# Tuning a minibinder against a stress-response A/B barrel protein

The surface our binder covers is mostly a helical stretch of the target, along with neighbouring loops and parts of a few strands. The target is a stress-response A/B barrel domain-containing protein from Actinomycetes, and the binder is a 93-residue helical minibinder.

Target sequence: MTVHMGMLTLVETSTLADRESIRDGLEALVGVVPGLEKADVHFDLGLKDGNAALVFAMTFDSEESWRGYGAHPAHVAVIQERIAPVLASKSFVQIDGPLA

Starting binder: MSREELKRIFVKVMQEKFRERGETISEKDAELFFDAVFDAQEEEFGGALEVFSAYLSDEEIREELVGTYAKLLMLIIRRGEPISKETVKKYAV

In silico complex, binder last:
Amino acid sequence: MTVHMGMLTLVETSTLADRESIRDGLEALVGVVPGLEKADVHFDLGLKDGNAALVFAMTFDSEESWRGYGAHPAHVAVIQERIAPVLASKSFVQIDGPLA
Amino acid sequence: MSREELKRIFVKVMQEKFRERGETISEKDAELFFDAVFDAQEEEFGGALEVFSAYLSDEEIREELVGTYAKLLMLIIRRGEPISKETVKKYAV
């Protein structure tokens, strides 16, 4: 299994609703994107200034499924509609899964 | 399919999607955007030739994908960002 994990930093004008929209969009990809088995999305607690806004972990059955995720139309729609309008920066890793 | 064949399909459908929204996009800018999207997929996820061959060969998936990329390109243009791999990579999640 391959886990695509990342942190998104959003623009200062972003709101809780923006984070909820991103979470809902990413979660809705399960059962739509081939090989995507799980989407875990959690918001930063706000305990320290400068933290990313949210963390996600997308669990794929294979690296091949993960490669198809990038340009999958449902995923690109989440990017265009929900992420791109508010994204400031990002950081990613791909690791062996599953996460517990 | 070859990258050039994929580009021709993508550009044709991209121009159609722009026209459907009352907009126009030059062939050159649509080609530049395809190259940016293709190169960003290869760099961030790999397998761009295989992925785009699969997605652009199916009419329903092609329409949805290029339609969504058209909206992204409109956003990029409206913001005055360059049509480049780096701009597309910025949005690759």
């Amino acid at each position: 299994m391959t886990v695509h994990m990342g942190m998104l930093t959003l623009v200062e004008t972003s709101t809780l609703a923006d984070r909820e929209s991103i979470r809902d969009g990413l979660e809705a990809l399960v059962g739509v994107v081939p090989g995507l088995e799980k989407a875990d999305v959690h918001f930063d607690l706000g305990l320290k200034d400068g933290n990313a806004a949210l963390v996600f972990a997308m669990t794929f059955d294979s690296e091949e499924s993960w490669r198809g995720y990038g340009a999958h139309p449902a995923h690109v729609a989440v990017i265009q509609e929900r992420i791109a309008p508010v994204l400031a920066s990002k950081s990613f890793v791909q690791i062996d899964g599953p996460l517990a | 399919m070859s990258r050039e064949e994929l580009k021709r399909i993508f550009v044709k459908v991209m121009q159609e999607k722009f026209r459907e929204r009352g907009e126009t996009i030059s062939e050159k800018d649509a080609e530049l955007f395809f190259d940016a999207v293709f190169d960003a997929q290869e760099e961030e996820f790999g397998g761009a030739l295989e992925v785009f061959s699969a997605y652009l060969s199916d009419e329903e998936i092609r329409e949805e994908l290029v339609g969504t990329y058209a909206k992204l390109l409109m956003l990029i243009i409206r913001r005055g960002e360059p049509i480049s791999k780096e701009t597309v990579k910025k949005y690759a999640v």

Every structure and outcome here is a computational prediction, not an assay result. Each candidate carries one binder mutation and is compared with the parent, the best design so far.

## 1. K89E

We begin in binder helix 5, where K89 makes a backbone hydrogen bond to target K90. K89E is predicted to render the binder more potent, and it becomes the parent.

Glutamate keeps that bond, while binder F45, K71 and L72 lose some packing. No salt bridge appears, but replacing a positive charge near a target lysine plausibly eases repulsion.

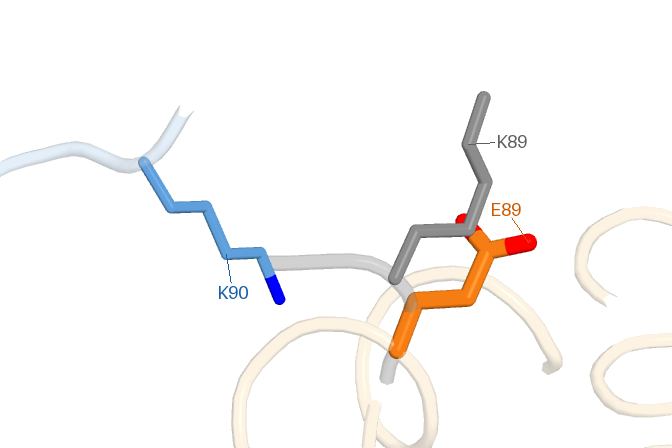
K89E beside target K90, with the old side chain gray, the new one orange and target residues blue. The close-ups each come from a single predicted structure, whose polar contacts are dashed; the discussion ignores those that don't recur across predictions.

## 2. F45R

In binder helix 2, F45 packs against target W66, R67 and G70 and makes a backbone hydrogen bond to R67. My guess, from the prediction, is that F45R leaves binding unchanged, so the parent stays.

Arginine preserves these contacts and adds a hydrogen bond to the target's W66 backbone. Its long, flat-tipped side chain can apparently stand in for the ring.

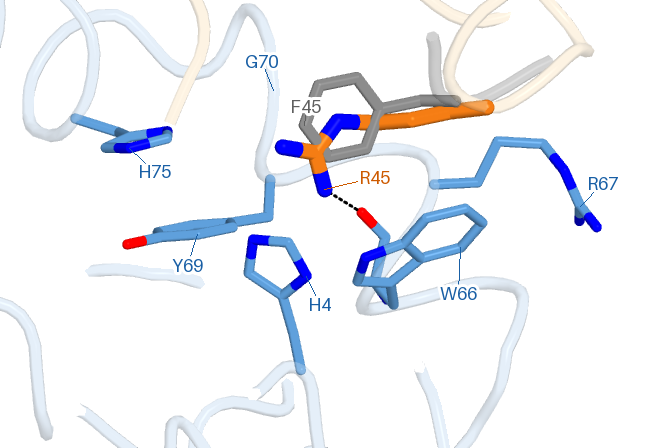
F45R with target H4, W66, R67, Y69, G70 and H75.

## 3. F45H

Now histidine replaces the same phenylalanine against target W66, R67 and G70. The computed verdict on F45H: binding is greatly worsened.

Histidine touches the same residues, so the contacts don't explain the drop. Perhaps a smaller polar ring covers this patch poorly, without arginine's reach to compensate.

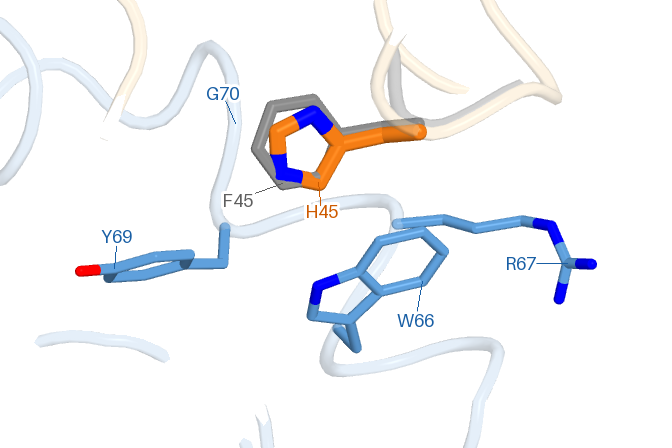
F45H with target W66, R67, Y69 and G70.

## 4. L72M

L72, in binder helix 4, only grazes target Q80. The L72M variant is expected to bind more weakly than the parent.

Methionine merely brushes target V76 and Q80, and binder V93 loses a backbone bond to target K90. The extra flexibility may cost something while buying no firm packing.

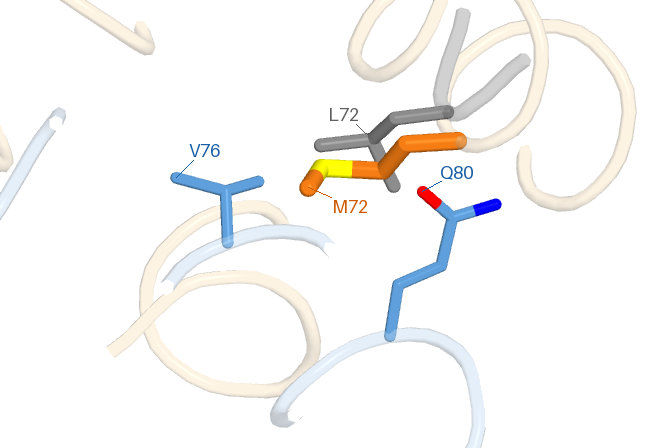
L72M with target V76 and Q80.

## 5. Y55L

In binder helix 3, Y55 hydrogen-bonds to the backbone of target G68 and rests against G68, A71 and H72. Checked in silico, Y55L looks like a major downgrade.

Leucine retains only the packing on target A71. This turn of the target probably needs both the broad ring and the hydroxyl, though the mutation removes them together.

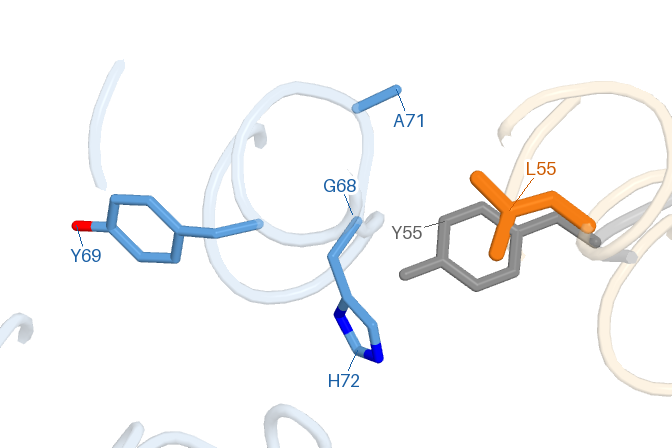
Y55L with target G68, Y69, A71 and H72.

## 6. T68N

Back in binder helix 4, T68 sits against target V76 and A77. T68N renders the binder more potent in the prediction, and we carry it forward with K89E as the new parent.

Asparagine keeps that packing and adds hydrogen bonds to target Q80 and the backbone of target P73. The likely advantage is an amide that reaches polar partners threonine missed.

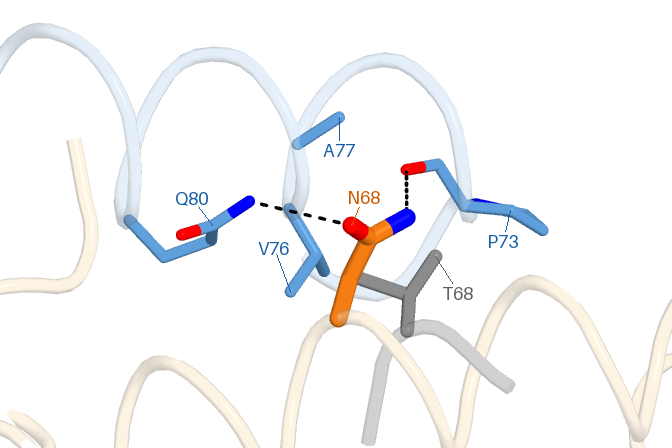
T68N with target P73, V76, A77 and Q80.

## 7. A92S

In the binder's tail, A92 forms a backbone hydrogen bond with target K90. Going by the model, I'd guess that A92S leaves binding where it was.

The bond persists and the hydroxyl finds no target partner, as we might expect for a contact made through the main chain.

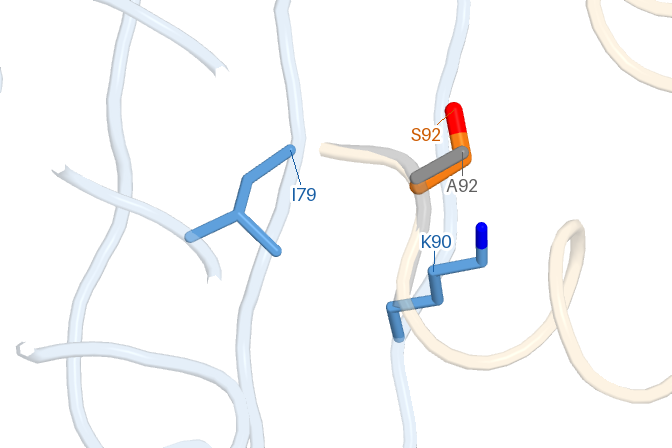
A92S with target I79 and K90.

## 8. A92F

Next, phenylalanine replaces that alanine, backbone-bonded to target K90. The predicted binding verdict for A92F: worsened.

The backbone bond survives, but the ring gains no steady packing, and binder N68 loses its bond to target Q80. A rigid, bulky group may be awkward to accommodate here.

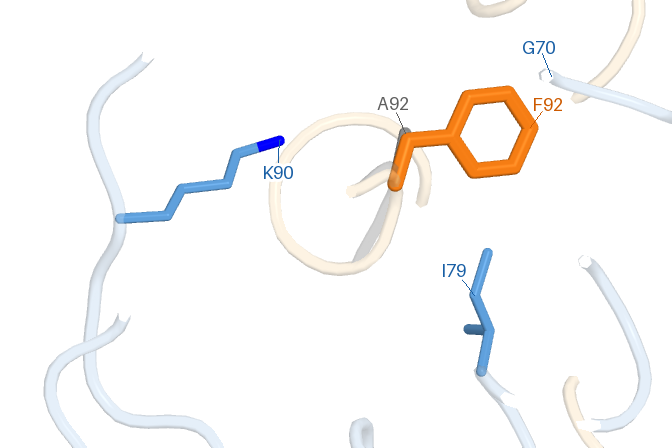
A92F with target G70, I79 and K90.

## 9. Y91R

Y91, in binder helix 5, leans on target A84. The Y91R variant will presumably bind on par with the parent, according to the calculation.

Arginine trades that packing for a hydrogen bond to the target's L87 backbone, apparently an even exchange. Binder N68 again loses target Q80, so that loss alone is unlikely to explain A92F.

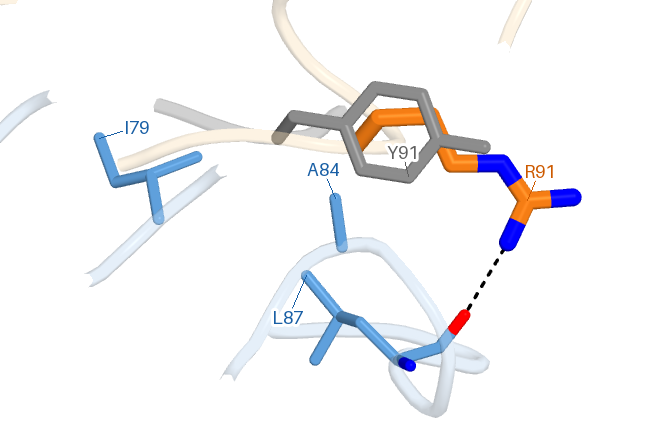
Y91R with target I79, A84 and L87.

## 10. E23L

E23 lies in a binder loop with no stable target contact. In silico, E23L looks like a wash.

Leucine makes no lasting contact either, probably because this loop lies outside the interface.

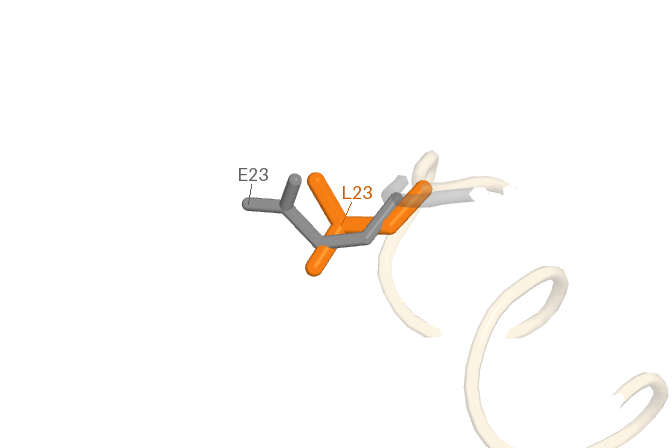
E23L, with no target residue close enough to draw.

## 11. A92E

We return to binder A92 and its backbone bond with target K90. A92E is predicted to make the binder neither more nor less potent.

The bond holds, and no salt bridge to the lysine forms. Unlike phenylalanine, a flexible polar side chain may simply turn toward water.

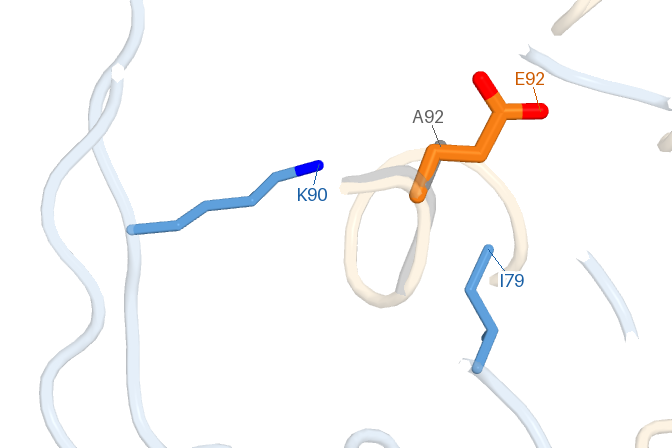
A92E with target I79 and K90.

## 12. R79I

R79, in binder helix 4, hydrogen-bonds to the backbones of target A84 and P85 and packs against P85. My guess from the modelling is that R79I weakens binding.

Isoleucine makes no steady target contact, and binder L65 and N68 lose packing along the target helix. Arginine's reach and hydrogen-bond donors likely secure this end of the interface.

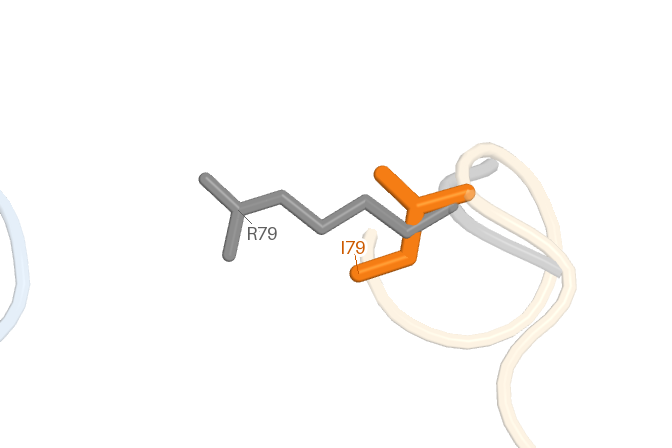
R79I, with the old binder laid onto the new pose and no target residue close enough to draw.

## 13. L75M

On the same binder helix, L75 touches target A84. The modelled verdict on L75M: binding holds steady.

Methionine packs on the same alanine, suggesting that either hydrophobic side chain can cover its small methyl group.

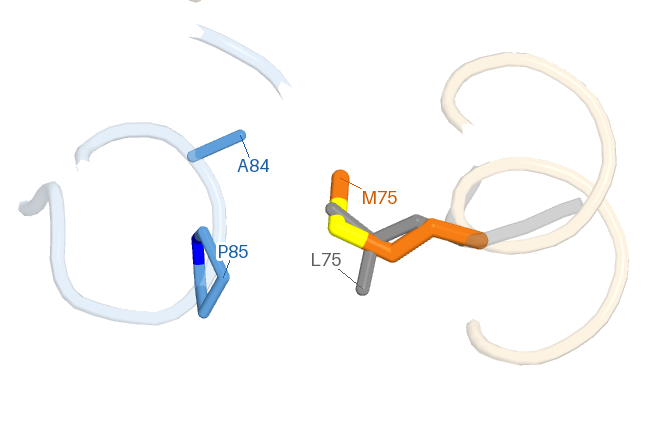
L75M with target A84 and P85.

## 14. Y91L

We revisit binder Y91, which rests on target A84. We can expect the Y91L variant to bind about as well as the parent.

Leucine maintains the contact. Together with the arginine result, this suggests the aromatic ring is dispensable here.

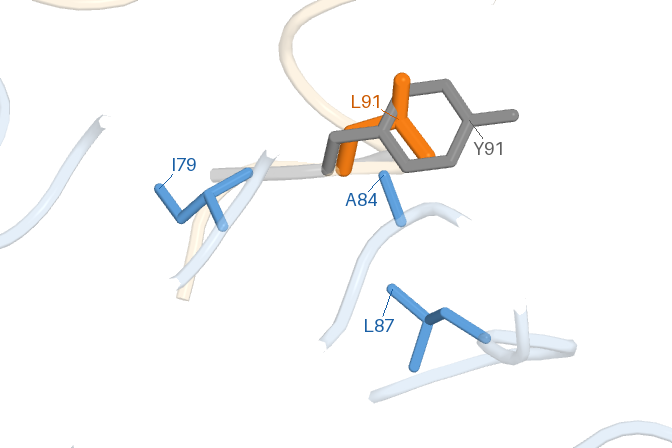
Y91L with target I79, A84 and L87.

## 15. F52I

F52, in binder helix 3, packs against target A71. When checked in silico, F52I comes out about even.

Isoleucine loses steady contact with the target, while neighbouring binder V51 settles against target R67 and G68. That new packing may offset the loss.

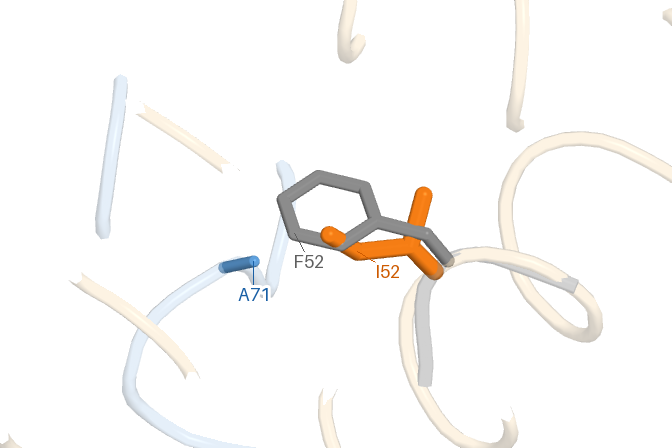
F52I with target A71.

## 16. G47E

G47, in a binder loop, scarcely reaches target R67. G47E leaves the binder's predicted potency much the same.

Glutamate packs against the arginine without forming a salt bridge. Opposite charges at a presumably water-exposed edge seem to offer little.

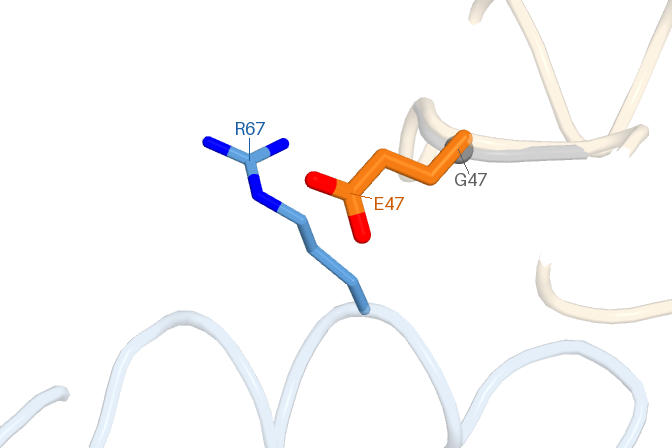
G47E with target R67.

## 17. F45D

In the current parent, binder F45 lies against target H4, W66, Y69 and G70. My guess, following the computation, is that F45D sharply weakens binding.

Aspartate touches target W66 and R67 and makes a backbone bond to R67, but gives up H4, Y69 and G70. Binder Q41 also loses its bond to target A71. Like histidine, aspartate is probably too short and polar for this patch.

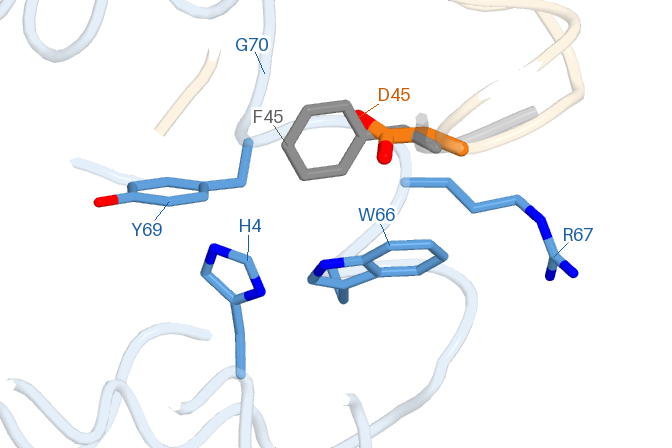
F45D with target H4, W66, R67, Y69 and G70.

## What this target wants

The best design is candidate 6, carrying K89E and T68N. It is predicted to bind far better than the start, with a confidently modelled interface.

Final binder: MSREELKRIFVKVMQEKFRERGETISEKDAELFFDAVFDAQEEEFGGALEVFSAYLSDEEIREELVGNYAKLLMLIIRRGEPISKETVEKYAV

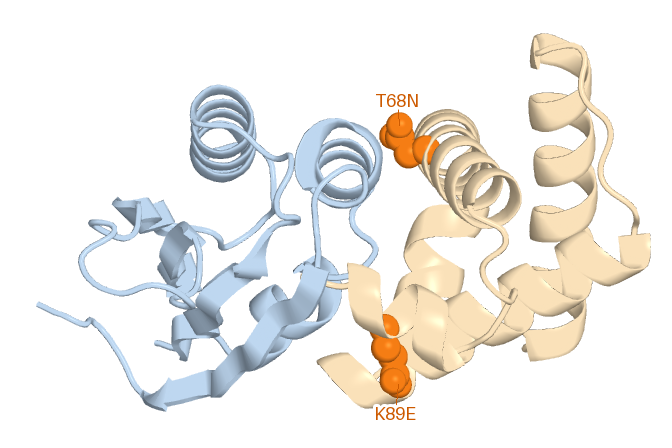
The final complex, with the target pale blue, the binder pale orange and the side chains that differ from the start as orange spheres.

The predictions favor a large side chain at binder position 45, phenylalanine or arginine, over the target's W66 patch. They favor tyrosine at binder 55 against the target's G68 to H72 turn. Along binder helix 4, they favor asparagine at 68 and arginine at 79, both hydrogen-bonding to the target's backbone. At binder 89, beside target K90, glutamate is preferred to lysine.

Binder Q41 and V93 also anchor the modelled interface, through bonds to the target's backbone and V93's packing on target L8 and I83, but neither is varied here. Binder positions 23, 47, 52, 75 and 91 tolerate the substitutions tried, and 92 accepts serine or glutamate.

The predictions argue most strongly against shorter polar residues at binder 45 and leucine at 55. They also disfavor methionine at 72, isoleucine at 79 and phenylalanine at 92.